# Minibinder replacements against the Lon proteolytic domain

The target is the proteolytic domain of Lon protease from Wolbachia pipientis subsp. Culex pipiens.

Target sequence: ESLVGIVTGLAYTETGGDILMIESVLIPGKGEIKYTGKLGEVMQESIKAAYSYVRSNCLFFGIKPEKFQNNDIHLHVPEGAVPKDGPSAGSAVCTSIVSLMTNIPVNKSVAMTGEVTLRGRVLAIGGLREKLLAALRGSIKTVIIPSENEKDMQEIPANIKEEINVIFAENIDEVIKVALMH

Starting binder, the first reference: MDEEEYLLRPLFFQIGNLAGGDVEEAKEAIRAVAEALEGELKEFAEFLVTLNEGERREFAEVYVSSKTFREEARRIRELFREVRRRRR

A model of the two together, with the target as the first chain:
């Protein structure tokens, strides 16, 4: 079911690609972000960067600064037995936070992968084939990837391309546009 | 990214919020952006806060279905002119 703050990301690890679920909730507080799920150092840094980006651009997204000032966000990645690291969950984290702060559900049939800079650019990722295979196994219908990975689609088997609608994005607002249930 | 695109992207994002989120919060966000705009961009922003539910849906469908900013801007401009014509 499409829910607020719950985003499907894609991971690539030594054992292949996998679905990465990201959940976030608001907690009355003082403007902090907290995270759990046995996250590696790179992913922790990526979460902090995504939070700072959305907060610093809150007016772009239609979010009042006071909503950040008066609440903490707790972000959780379930299934703690699977190692979770790397920067490519940045787009999913940004989308989770924006969904949460606008109270607009995330489309359950959409997954995404991408590293997000403090300027909101979506940077190329690795493991595209494995990530798309994971999406296919998870019955995901649409996957949003960085535009700079378009060249890597040449290596993707036709059966994957026939089953998954792949959308390219350069900026995080383009990812969120596709992902949120408007 | 040119200056017009930079100014329009937050307005286009609010089109999504108008349809999928809290309408009054989205209108408030649009008014805040409009304070820094002039001319036709300001007129467009002020027009967006006047949309009824059906019109918000029409704009949101164009916003969501457009694949590039150029296509999005063109189609939104066309719809803006069409809706204004209906109201005359």
């Amino acid at each position: 079911e499409s829910l607020v703050g719950i985003v499907t990301g894609l991971a690539y690890t030594e054992t292949g690609g996998d679905i990465l679920m990201i959940e976030s909730v608001l907690i009355p507080g003082k403007g902090e972000i907290k995270y759990t799920g046995k996250l590696g150092e790179v992913m922790q840094e990526s979460i902090k960067a995504a939070y700072s980006y959305v907060r610093s651009n809150c007016l772009f997204f239609g979010i009042k600064p006071e909503k950040f000032q008066n609440n903490d966000i707790h972000l959780h990645v379930p299934e703690g037995a699977v190692p979770k690291d790397g920067p490519s969950a940045g787009s999913a984290v940004c989308t989770s936070i924006v969904s949460l702060m606008t109270n607009i559900p995330v489309n359950k049939s959409v997954a995404m992968t991408g590293e997000v800079t403090l300027r909101g650019r979506v940077l190329a990722i690795g493991g595209l084939r494995e990530k798309l295979l994971a999406a296919l196994r998870g019955s995901i219908k649409t996957v949003i990837i960085p535009s700079e990975n378009e060249k890597d689609m040449q290596e993707i088997p036709a059966n994957i391309k026939e089953e998954i609608n792949v959308i390219f994005a350069e900026n995080i607002d383009e990812v969120i546009k596709v992902a949120l249930m408007h | 990214m040119d200056e017009e695109e930079y100014l329009l992207r937050p307005l286009f994002f609010q089109i999504g919020n108008l349809a999928g989120g809290d309408v009054e919060e989205a209108k408030e966000a649009i008014r805040a952006v409009a304070e820094a705009l002039e001319g036709e961009l300001k007129e467009f922003a002020e027009f967006l806060v006047t949309l009824n539910e059906g019109e918000r849906r029409e704009f949101a469908e164009v916003y969501v279905s457009s694949k590039t900013f150029r296509e999005e801007a063109r189609r939104i401009r066309e719809l803006f002119r069409e809706v204004r014509r209906r109201r005359r």

All structures and binding outcomes here are predictions, with no experimental measurements behind them.

## Round 1: Asn17 and Arg57

With lysine in place of Asn17 and proline in place of Arg57, the binder is predicted to bind much more weakly. In the reference, Asn17 hydrogen-bonds to the backbone of target Phe61, while Arg57 makes no lasting contact. The variant cannot be placed reliably. Lysine may forfeit the hydrogen bond, and proline may disrupt helix 4.

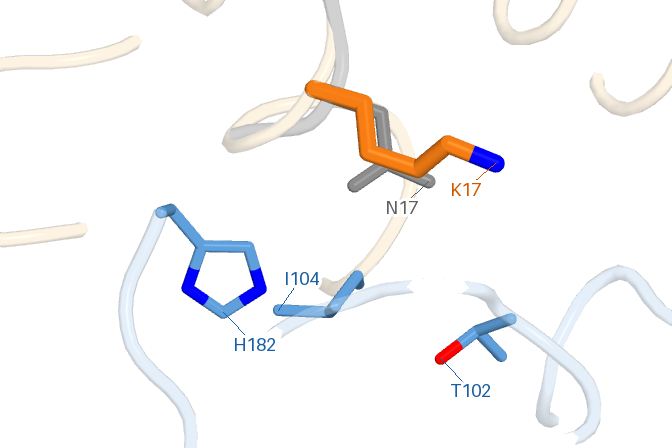
Lysine (orange, new) in place of Asn17 (gray, old) near target Thr102, Ile104 and His182 (blue), with the old binder overlaid on the new pose. Only one of the repeated predictions is pictured each time, with dashes for its possible hydrogen bonds; the text goes by what most predictions agree on, which may be fewer bonds.

## Round 2: Phe13, Ser66 and Glu72

Aspartate in place of Phe13, alanine in place of Ser66 and lysine in place of Glu72 are computed to be highly unfavorable. No dependable pose emerges. Phe13 normally rests against target Phe60, Phe61 and Ile176, a greasy patch ill suited to a carboxylate. Ser66's backbone and Glu72's charge both engage target Lys177, which a new lysine would probably repel.

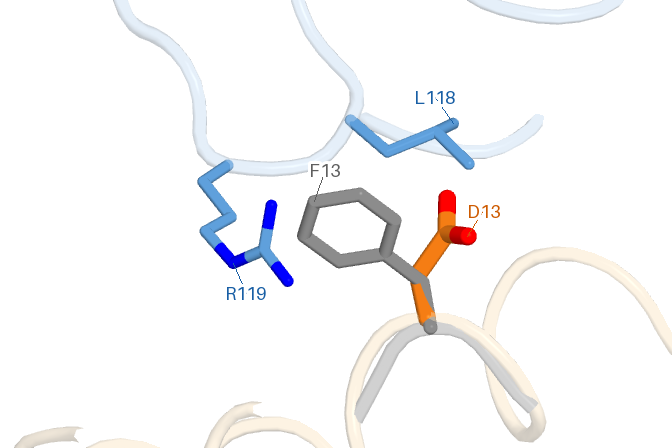
Aspartate in place of Phe13, with target Leu118 and Arg119 and the old binder overlaid.

## Round 3: Ala19 and Glu28

Leucine in place of Ala19 and glycine in place of Glu28 are expected to reduce affinity sharply. Leucine only grazes target His182, as alanine does. Glycine removes the salt bridge to target Lys64 and may loosen helix 2, although the two replacements' effects cannot be separated.

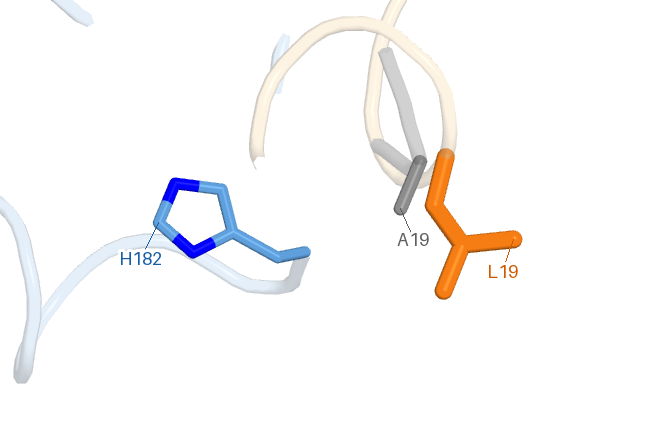
Leucine in place of Ala19, beside target His182.

## Round 4: Pro10 and Leu41

Threonine in place of both Pro10 and Leu41 is favored by the calculation, and this design becomes the reference. Thr10 lies against target Phe60 as proline does, and neither residue at position 41 engages the target. Binder Tyr6 gains a hydrogen bond to target Asn57 and contact with Phe60. Removing proline may let helix 1 settle better, but that replacement is not tested alone.

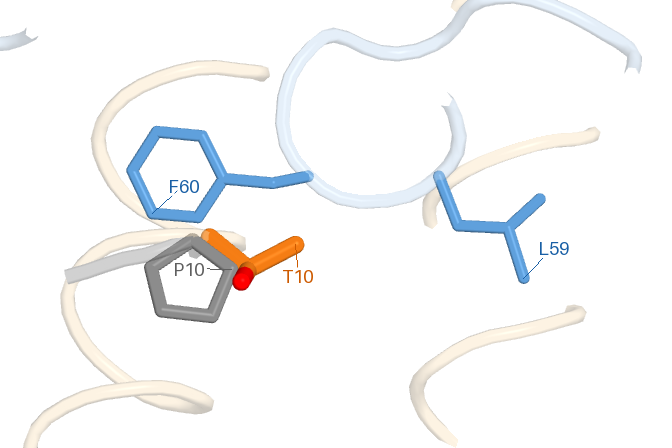
Threonine in place of Pro10, with target Leu59 and Phe60.

## Round 5: Gly20 and Tyr63

The design with tryptophan in place of Gly20 and glutamate in place of Tyr63 greatly underperforms in silico. Tryptophan leans on target Ile104, Met181 and His182, which glycine scarcely reaches. Position 63, however, trades its packing and backbone hydrogen bond with target Lys177 for contact with Met181, and binder Val64 moves from His182 to Met181. The added bulk apparently cannot compensate, and may itself cause the rearrangement.

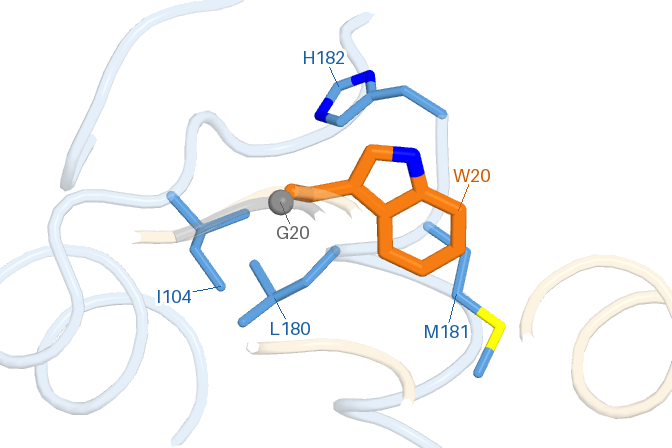
Tryptophan in place of Gly20, with target Ile104, Leu180, Met181 and His182.

## Round 6: Asn17 and Val64

Serine in place of Asn17 and asparagine in place of Val64 are disfavored by the calculation. Asn64 swaps valine's packing on target His182 for a hydrogen bond, and binder Tyr63 now meets that histidine too. Ser17 loses the bond to target Phe61's backbone and merely brushes Ile104, suggesting that serine is too short.

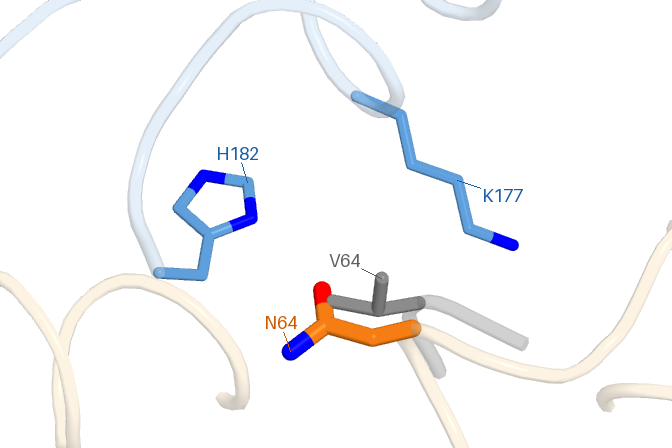
Asparagine in place of Val64, with target Lys177 and His182.

## Round 7: Phe13 and Asn17

Isoleucine in place of Phe13 and valine in place of Asn17 are expected to reduce affinity greatly. Ile13 keeps target Phe61 but exchanges Phe60 and Ile176 for Asp173. Val17 meets target Thr102 and Ile104, but its side chain cannot hydrogen-bond to Phe61. New contacts elsewhere, including a salt bridge from binder Glu25 to target Lys67, seem not to offset the lost ring and amide.

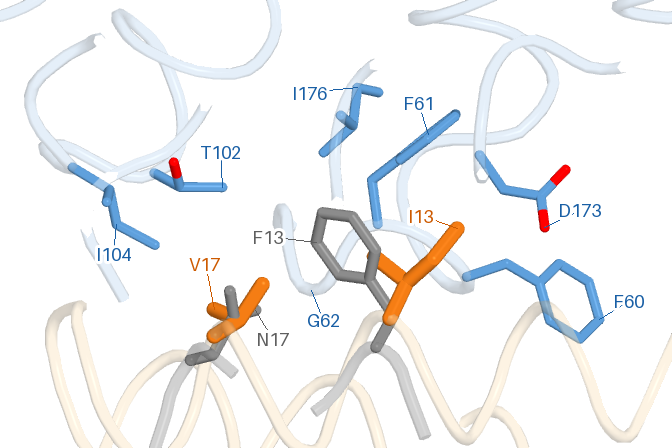
Isoleucine in place of Phe13 and valine in place of Asn17, with target residues including Phe60, Phe61, Thr102 and Ile104.

## Round 8: Arg9 and Thr10

Tyrosine in place of Arg9 and phenylalanine in place of Thr10 are computed to be strongly unfavorable. Both original residues contact target Phe60, and Arg9 also pairs with target Asp173. The new pose is uncertain, but tyrosine cannot supply that charge, and two extra rings may crowd Phe60.

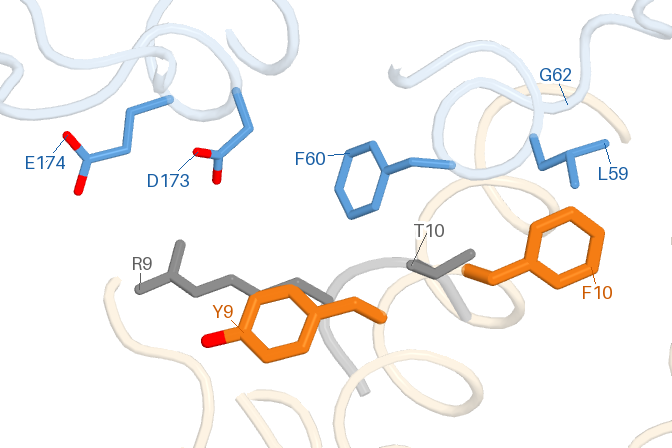
Tyrosine in place of Arg9 and phenylalanine in place of Thr10, with target residues including Phe60, Asp173 and Glu174.

## Round 9: Arg57 and Tyr63

With lysine in place of Arg57 and tryptophan in place of Tyr63, the binder is predicted to bind more tightly. Both replacements join the reference. Trp63 preserves the packing and backbone hydrogen bond with target Lys177 and also reaches His182. Position 57 has no persistent contact either way, so the broader ring is the likelier, though unproven, explanation.

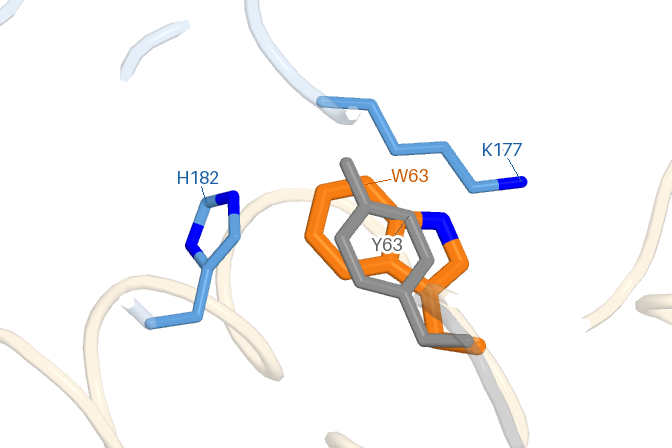
Tryptophan in place of Tyr63, with target Lys177 and His182.

## Round 10: Glu25 and Glu46

Glycine in place of Glu25 and tyrosine in place of Glu46 underperform in silico. Neither position consistently touches the target before or after, so the contacts do not explain the result.

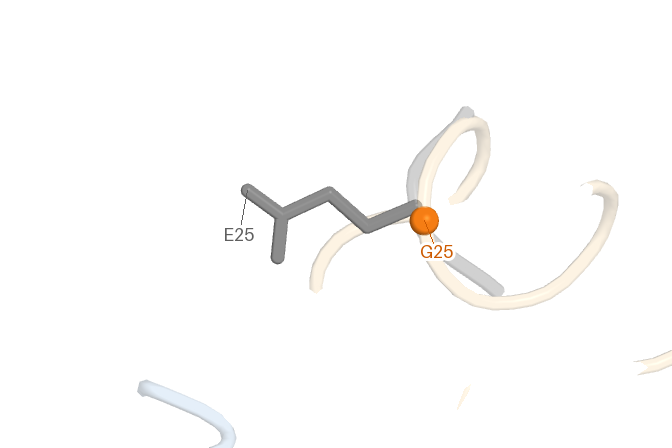
Glycine in place of Glu25, with no target residue near enough to draw.

## Round 11: Arg9, Phe13 and Asp22

Methionine in place of Arg9, tyrosine in place of Phe13 and glutamate in place of Asp22 are heavily disfavored by the calculation. In the reference, Arg9 and Phe13 both contact target Phe60, while Asp22 skims target Thr102. The variant has no trustworthy pose. Possibly the nonpolar patch around position 13 cannot accommodate a hydroxyl.

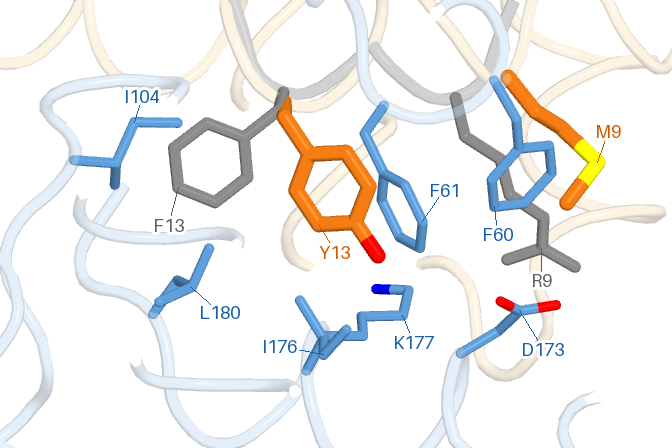
Tyrosine in place of Phe13 and methionine in place of Arg9 near target Phe60, Phe61, Asp173 and Ile176, with the old binder overlaid.

## Round 12: Tyr6, Thr10 and Trp63

Isoleucine in place of Tyr6, histidine in place of Thr10 and glutamate in place of Trp63 are expected to reduce affinity severely. His10 retains contact with target Phe60, but Ile6 loses the bond to target Asn57, and Glu63 hardly reaches target Lys177. The binder shifts: Arg9 pairs with target Glu174, while Asn17 and Glu28 release target Phe61 and Lys64. The two aromatic side chains may help hold the original orientation.

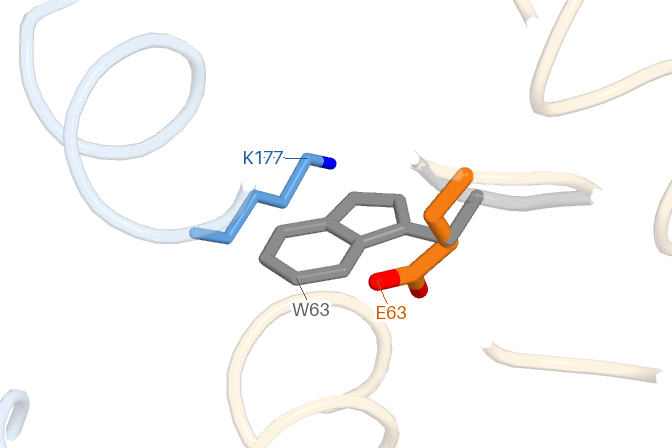
Glutamate in place of Trp63 near target Lys177, with the old binder overlaid.

## Round 13: Tyr6 and Trp63

With asparagine in place of Tyr6 and glutamate in place of Trp63, the binder is predicted to bind far more weakly. Its placement is unresolved, plausibly because the rings covering target Phe60, Lys177 and His182 are gone. Every design with Glu63 fares poorly despite the nearby target lysine, though each carries other replacements.

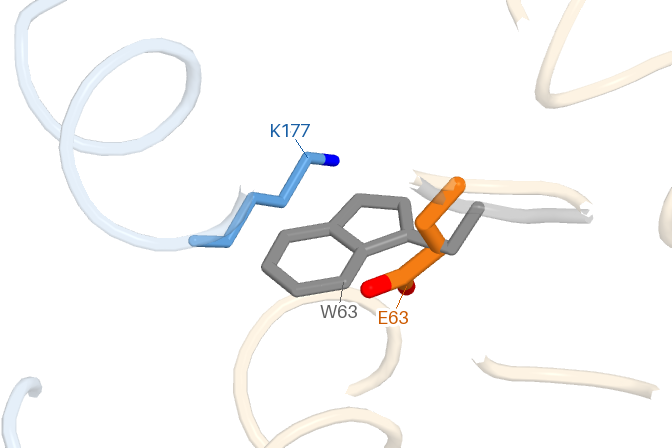
Glutamate in place of Trp63 beside target Lys177, with the old binder superimposed.

## Round 14: Thr10 and Gly16

Proline in place of Thr10 and alanine in place of Gly16 are computed to be very unfavorable. No reliable pose results. Proline, like threonine, can contact target Phe60, as the starting design shows, so suspicion also falls on alanine. Gly16 lightly touches target Ile104 and His182, where even a methyl group might not fit.

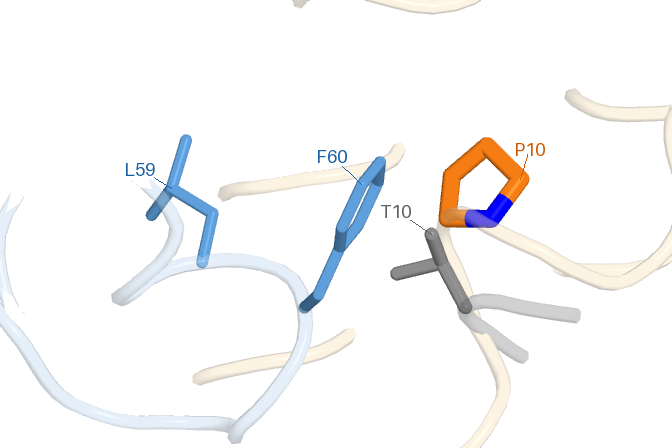
Proline in place of Thr10, with target Leu59 and Phe60.

## Round 15: Asp22, Ala32 and Glu35

Histidine in place of Asp22, threonine in place of Ala32 and lysine in place of Glu35 are expected to enhance affinity, and all are kept. Where aspartate only skims target Thr102, His22 reaches from its loop to hydrogen-bond with the backbones of target Gly62 and Thr102 and nestle against Thr102 and Ile104. Thr32 gains contact with target Leu59, while position 35 remains unengaged. Binder Phe13 adds target Val98, and binder Gly16 and Ala19 engage target His182. The gain plausibly reflects this wider interface, with no single replacement isolated.

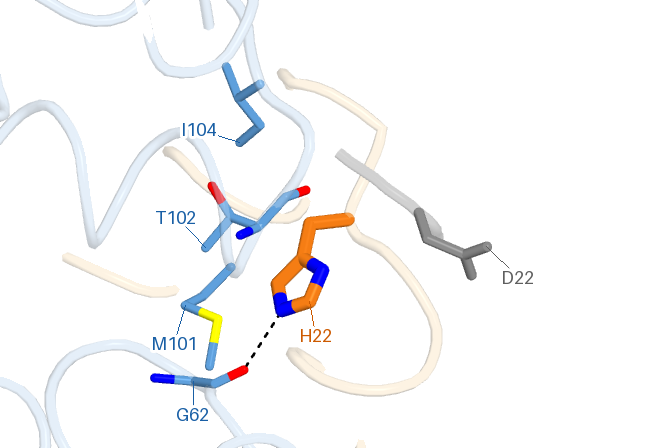
Histidine in place of Asp22, with target Gly62, Met101, Thr102 and Ile104.

## What the predictions favor

The best design combines rounds 4, 9 and 15, has a confidently modelled interface, and is predicted to bind far more tightly than the start.

Its sequence: MDEEEYLLRTLFFQIGNLAGGHVEEAKEAIRTVAKALEGETKEFAEFLVTLNEGERKEFAEVWVSSKTFREEARRIRELFREVRRRRR

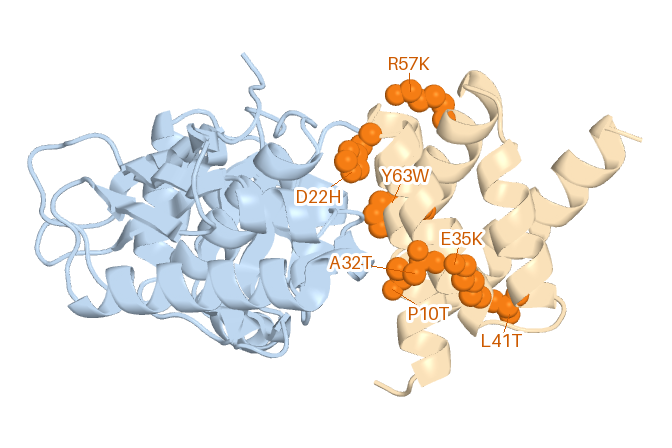
The final complex, with the target pale blue, the binder pale orange and side chains that differ from the start as orange spheres.

On binder helix 1, the predictions favor phenylalanine at 13 against target Phe60, Phe61, Val98 and Ile176, and asparagine at 17 to reach Phe61's backbone. Binder Tyr6, Arg9 and a compact Thr10 surround target Phe60, with Tyr6 bonding to Asn57 and Arg9 pairing with Asp173.

Elsewhere they favor a large aromatic at 63 against target Lys177 and His182, histidine at 22 for both packing and hydrogen bonding, and threonine at 32 beside target Leu59. Glutamates at 28 and 72 complement target Lys64 and Lys177.

The calculations disfavor designs that replace Phe13 or Asn17, enlarge Gly16 or Gly20, put glutamate at 63, remove those salt bridges, or introduce proline or glycine into helices. Because every round combines replacements, these preferences for individual positions remain inferences.